# Redesigning a nanobody against a LamG domain-containing protein

Target, possibly one domain of the protein: MEFWVKKDKIQWNDGLIEVLVNLTSKNKNGSIFIVKDSDNKLKFFHVLLGKGRTNVELDVSDLSSSETHHIAATWSVSKKETALYIDGGKKIAKSKIKY

Starting nanobody: QVQLQESGGGLVQAGGSLRLSCAASAATFILYDFGWYRQAPGKERAAAAAADADGGTSAADSVKGRFTISRDNAKNTVYLQMNSLKPEDTAVYYCAAPGISGSSRDYWGQGTQVTVSS

Folding the sequences together gives this model.
Amino acid sequence: MEFWVKKDKIQWNDGLIEVLVNLTSKNKNGSIFIVKDSDNKLKFFHVLLGKGRTNVELDVSDLSSSETHHIAATWSVSKKETALYIDGGKKIAKSKIKY
Amino acid sequence: QVQLQESGGGLVQAGGSLRLSCAASAATFILYDFGWYRQAPGKERAAAAAADADGGTSAADSVKGRFTISRDNAKNTVYLQMNSLKPEDTAVYYCAAPGISGSSRDYWGQGTQVTVSS
Repeated sequence: MEFWVKKDKIQWNDGLIEVLVNLTSKNKNGSIFIVKDSDNKLKFFHVLLGKGRTNVELDVSDLSSSETHHIAATWSVSKKETALYIDGGKKIAKSKIKY
Repeated sequence: QVQLQESGGGLVQAGGSLRLSCAASAATFILYDFGWYRQAPGKERAAAAAADADGGTSAADSVKGRFTISRDNAKNTVYLQMNSLKPEDTAVYYCAAPGISGSSRDYWGQGTQVTVSS
């Protein structure tokens, strides 16, 4: 999935939680979140309730709130990999799915 | 911003039961582990029970078999069922959500008083 965060829509370094994506299944057994957390990291969570969860994170405290930023997040069961990309790969994080 | 609010405390006779509730104001509720902690007069705050985000639960040895933690993800609520209460269970009970990572903020409720009379 991918999307743009327009300039002046978010403060990247304010220590507050901002939920950018919340795709929760009807029965709440599976969820996808993209969250700027209280530690000023952007976190991509893939959650299977009762099985486990996997996340990747990037420090976003240095992003300018006066600029528009591109966010991309990928999830592959076959590769057992999650990834988070900012601004076409200026920041990248990857993690293995642990379930 | 995560806000936790406990309810259900009160005065109860020994051998009785109480159910505590912790309402969480967070769209991210399912990402957190939760715990119930208690602080008796003159003692340090200690863990009583925990429920992880993956469905695992645990309880301290002093309350094992008597206290049961549960969570309702649909209602964003954590419960502590307390049975066979004893005077030594008298304490302020706190709901807490540890930070998702070591650099993340922990969240605590204001506490609810439980008093068990003999």

The site spanned target strands bearing F33, D37, K43, F45, V47 and R53, and loops bearing I17, K28, S38, D39, L49 and G50. Numbering runs sequentially along each chain, without an antibody scheme. Every structure and binding outcome here was computed, not measured. Each mutant was built on and compared with the incumbent, the best design so far.

## 1. D54→E + I100→V

The D54→E + I100→V mutant looked like a large step backward in predicted binding, with no reliable docking. Binder D54, in CDR2, had grazed target G50, G52 and R53, while CDR3's I100 had rested against target F45. The shorter valine may have fallen short of that ring.

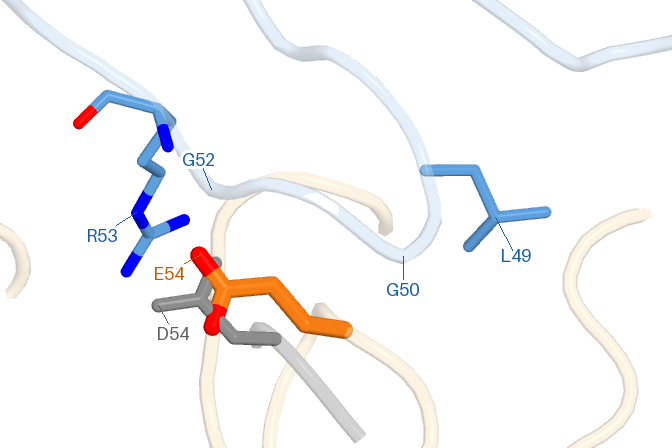
D54→E near target G50, G52 and R53, with the old side chain gray, the new one orange and target residues blue. Throughout, dashed lines are the polar contacts of just the one model drawn; a bond that most other predictions lack is treated as absent in the text.

## 2. L31→M + Y32→N + Y107→L

The bottom line was far poorer predicted binding and an uncertain placement. Binder L31, in CDR1, had lain against target F33 and F45, Y32 had brushed target I17, and CDR3's Y107 had leaned on it. Removing both rings while altering the leucine perhaps cost too much hydrophobic contact.

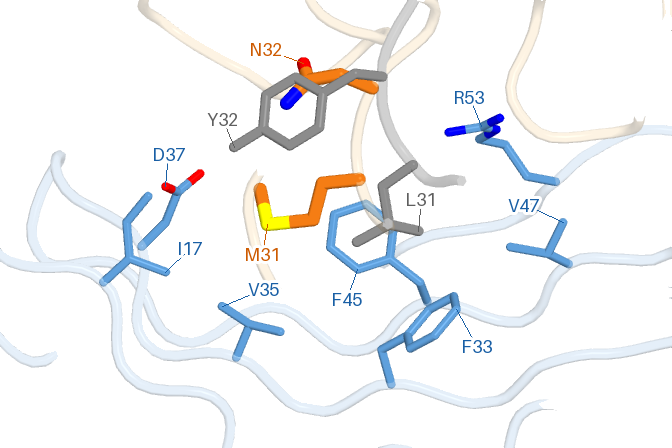
L31→M and Y32→N with target I17, F33, F45 and R53.

## 3. Y32→I + S103→H + S104→G

With these mutations, affinity was expected to decrease. Binder I32 made no lasting contact. In CDR3, H103 touched target D39 without serine's hydrogen bond, and G104 lacked the hydroxyl that had bonded to target D37 and K43. Binder S101 also lost K43, although I100 gained a backbone bond to it. The thinner polar network probably contributed.

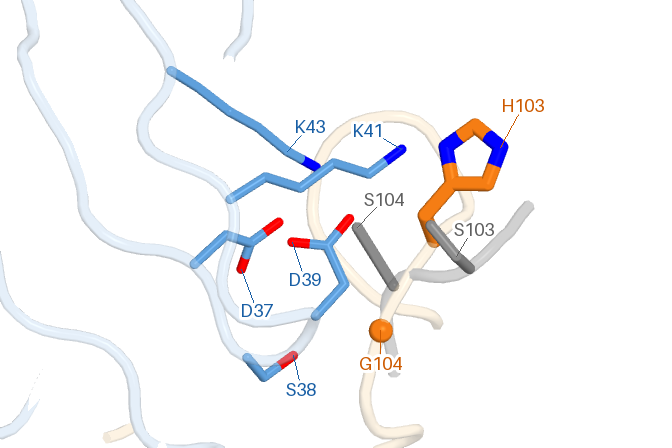
S103→H and S104→G beside target D37, D39 and K43.

## 4. L31→F + S104→T

This mutant looked like a major setback for modelled binding and could not be docked dependably. Both mutations added bulk, a ring where binder L31 met target F33 and F45, and a methyl group where S104 bonded to target D37 and K43. Either could have caused crowding.

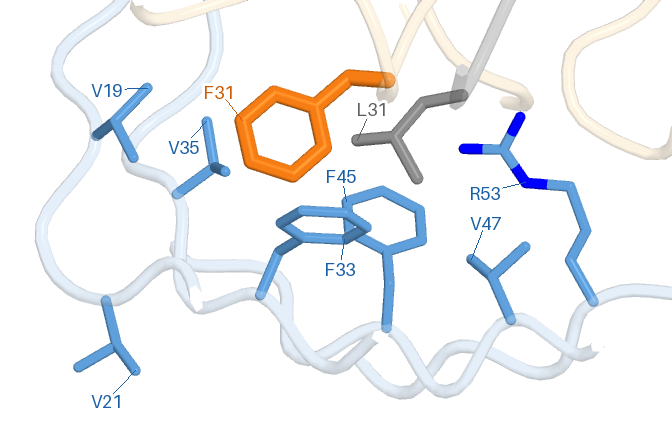
L31→F among target F33, V35, F45 and V47.

## 5. I30→R + Y32→D

The net result was much poorer predicted binding, with no trustworthy complex. Binder I30 had lain against target F33, and Y32 near target I17, D37 and R53. Both CDR1 positions became charged, and aspartate may have suited neither the nonpolar I17 nor the acidic D37.

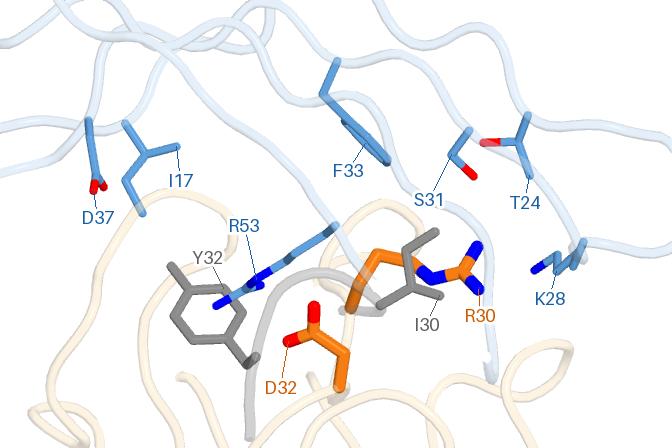
I30→R and Y32→D laid onto the incumbent's pose, near target I17, K28, F33 and D37.

## 6. I30→R + S104→T

With this pair, affinity was expected to fall sharply, and the docking was again unresolved. Binder I30's contact with target F33 and S104's bonds to target D37 and K43 were both at stake. Each mutation had already appeared in a heavy loss, so neither could be singled out.

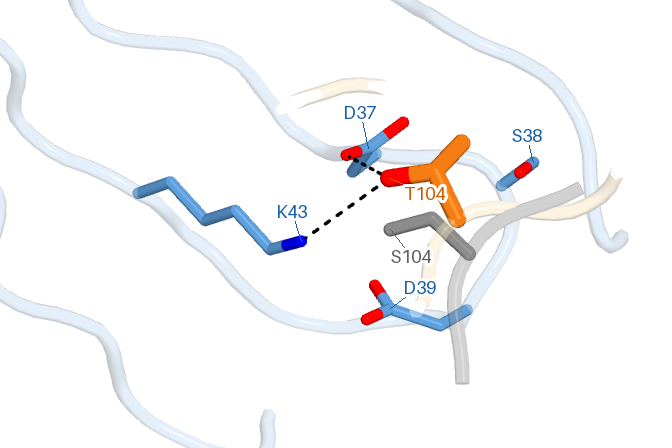
S104→T beside target D37, S38, D39 and K43.

## 7. A53→V + I100→L

This mutant looked like an improvement in predicted binding and became the incumbent. Binder A53, in CDR2, had only skimmed target L49 and R53, whereas V53 formed a backbone-to-backbone hydrogen bond with target G50. Binder L100 retained target F45 and added a backbone bond to R53. Binder I30 also gained target S31 and L49, and framework N73 reached L49, suggesting a closer overall fit.

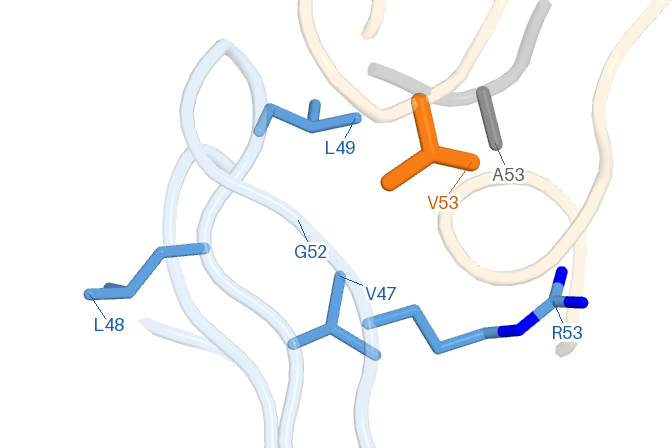
A53→V near target V47, L49, G52 and R53.

## 8. G55→R + Y107→R

The bottom line was far weaker predicted binding, without a credible placement. Binder G55 had just reached target G50, and Y107 had covered target I17. Arginine may have restricted the CDR2 turn or made a poor partner for the isoleucine.

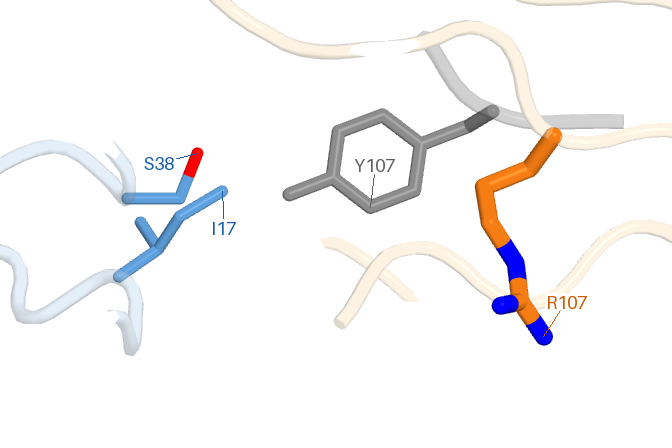
Y107→R near target I17 and S38.

## 9. T28→V + L100→V

After these mutations, affinity was expected to drop steeply, and no dependable complex emerged. Binder T28, in CDR1, had contacted target F33, while L100 had engaged target F45 and R53. Valine at position 100 again accompanied a large loss, consistent with insufficient reach, though it was never tested alone.

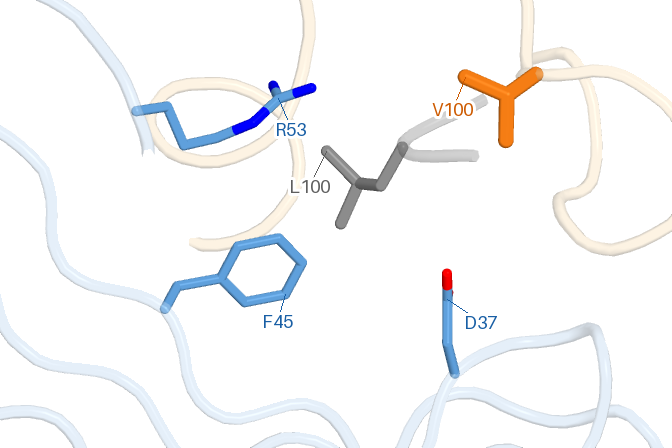
L100→V laid onto the incumbent's pose, near target D37, F45 and R53.

## 10. V53→Y + S103→Y

This mutant looked like a long step backward in computed binding, its position on the target uncertain. Binder V53 had bonded through its backbone to target G50, and S103 had sat against target D39, hydrogen-bonded to it. Such close approaches may have left little room for tyrosine.

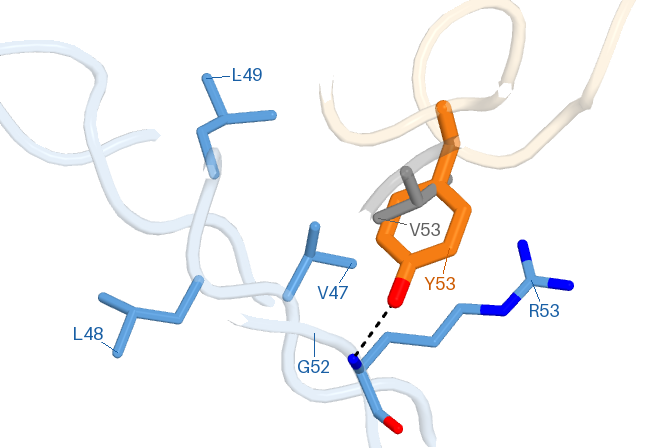
V53→Y beside target V47, L49, G52 and R53.

## 11. A27→G + D54→Y

The upshot was poorer predicted binding. Both residues, previously marginal, gained contacts: binder G27 made a backbone bond to target N22, and Y54 settled against target K51 and G52. Binder V53 also reached target R53. However, binder T28 left target F33, Y107 left target I17, and L100 lost its bond to R53. These losses apparently outweighed the gains.

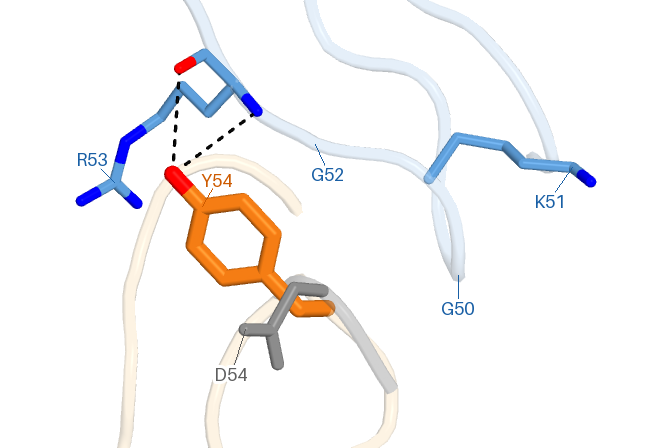
D54→Y beside target G50, K51, G52 and R53.

## 12. I30→R + D106→A

With this pair, affinity was expected to stay put, and the incumbent remained. Binder I30 had touched target K28, S31, F33, V47 and L49, but R30 kept only L49. CDR3 position 106 had no steady partner before or after. Binder A27 gained a backbone bond to target N22, while framework Q1 released target L16 and I17. Arginine at position 30 thus seemed tolerable.

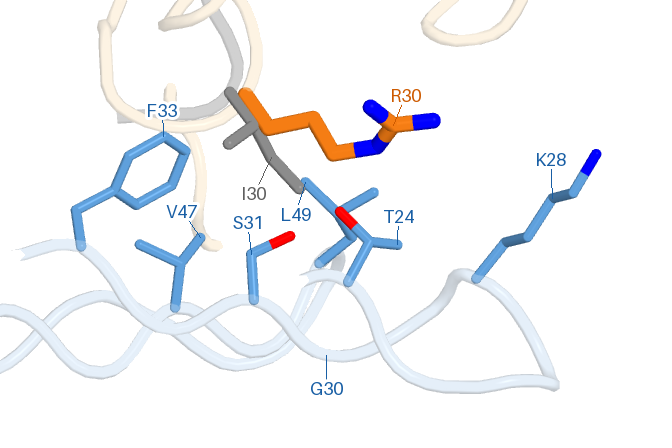
I30→R among target K28, S31, F33 and L49.

## 13. Y32→F + D52→G

This mutant looked like a step forward in predicted binding and took over as incumbent. Binder F32 brushed target I17 and R53 as tyrosine had, CDR2 position 52 stayed out of contact, and Y107 lost target I17. The contacts did not explain the gain.

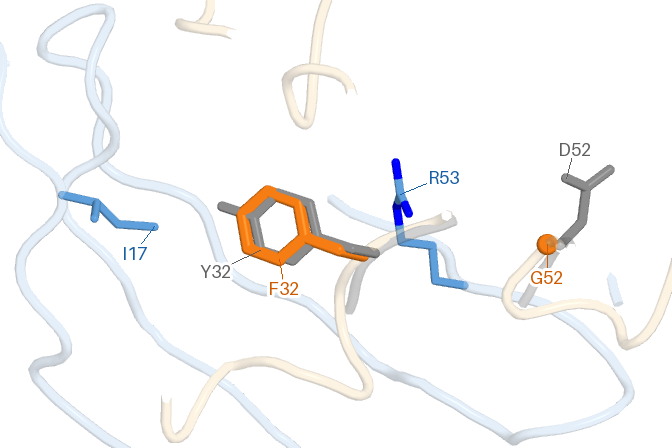
Y32→F and D52→G with target I17 and R53.

## 14. V53→L + D54→A + S103→E

The bottom line was much weaker modelled binding and no convincing docking. Binder V53 had met target G50 and G52, with D54 skirting the same turn. Glutamate replaced the serine that had bonded to target D39, so repulsion between like charges was one plausible cause.

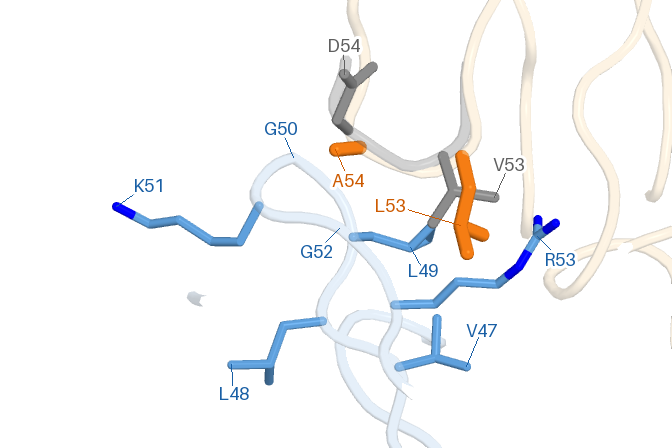
V53→L and D54→A laid onto the incumbent's pose, near target G50, K51, G52 and R53.

## 15. L100→I + S103→P + S104→T

With these mutations, affinity was expected to decrease greatly, and the placement became unreliable. Isoleucine at binder position 100 had reached target F45 in the starting design, which cast more suspicion on the other mutations. Proline removed the hydroxyl bonded to target D39, and threonine may have disturbed S104's bonds to target D37, D39 and K43.

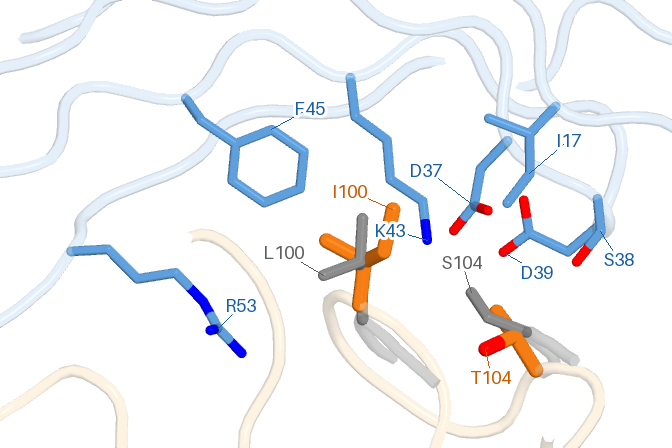
L100→I and S104→T near target D37, D39, K43 and F45.

## 16. I30→R + G56→S

This mutant looked like an improvement in computed binding and became the incumbent. Binder R30 kept target F33, gave up L49 and hydrogen-bonded to the backbone of target K28. CDR2 position 56 stayed clear of the target. Binder F32 now rested on target I17, though Q1 lost its bond to I17 and L100 its bond to target R53. Given arginine's mixed history, any benefit probably depended on the surrounding sequence.

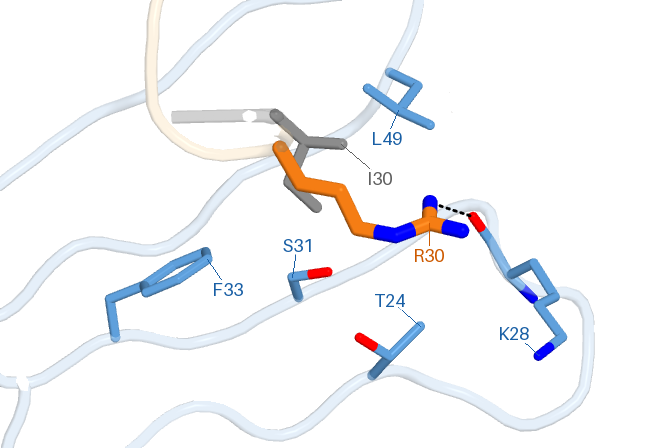
I30→R near target T24, K28, F33 and L49.

## 17. F34→Y + S58→T + D106→A

The result was improved predicted binding, and the mutations were kept. These binder positions, one in each CDR, had no steady target contact before or after. Elsewhere, binder V53 gained target V47, L100 gained side-on contact with target R53, and the backbone bond to target G50 passed from V53 to D54. The effect was presumably indirect, perhaps through loop shape.

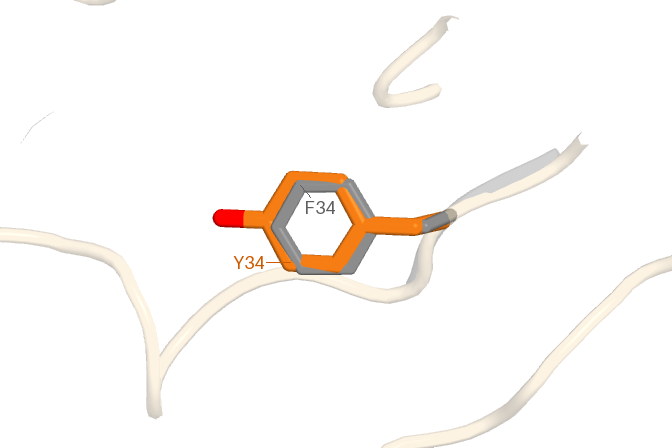
F34→Y, with no target residue close enough to be drawn.

## What the target wanted

Mutant 17 was the best design, with a confidently modelled interface and far better predicted binding than the start. It carried I30→R + Y32→F + F34→Y + D52→G + A53→V + G56→S + S58→T + I100→L + D106→A.

Final nanobody: QVQLQESGGGLVQAGGSLRLSCAASAATFRLFDYGWYRQAPGKERAAAAAAGVDGSTTAADSVKGRFTISRDNAKNTVYLQMNSLKPEDTAVYYCAAPGLSGSSRAYWGQGTQVTVSS

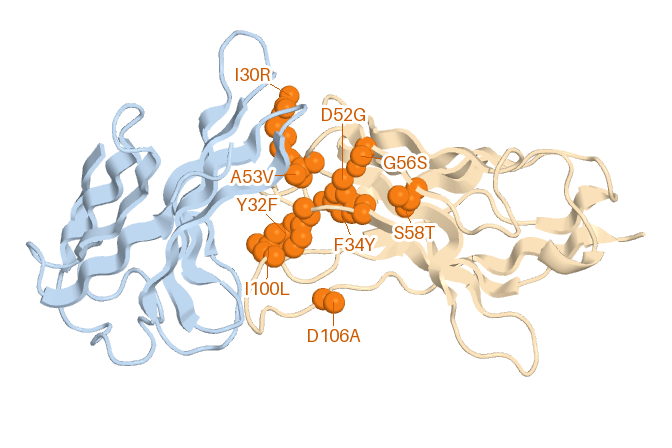
The final complex, with the target pale blue, the binder pale orange and side chains differing from the start as orange spheres.

The predictions favored a hydrophobic center, with binder L31 against target F33 and F45, L100 against F45 and R53, F32 on I17, and a compact V53 against V47 and G52. Polar contacts surrounded it. Binder R30 bonded to the backbone of target K28, D33 formed a salt bridge with target R53, and D54 made a backbone bond to target G50. Small hydroxyl side chains suited the charged patch, where binder S101 bonded to target K43 and E57, and S104 to target D37 and K43.

The predictions disfavored mutants that replaced binder L31, S103 or S104, even with threonine at 104, as well as those with valine at 100, nonaromatic residues at 32, or side chains larger than valine at 53. Because mutations always came in combination, these preferences remained inferences.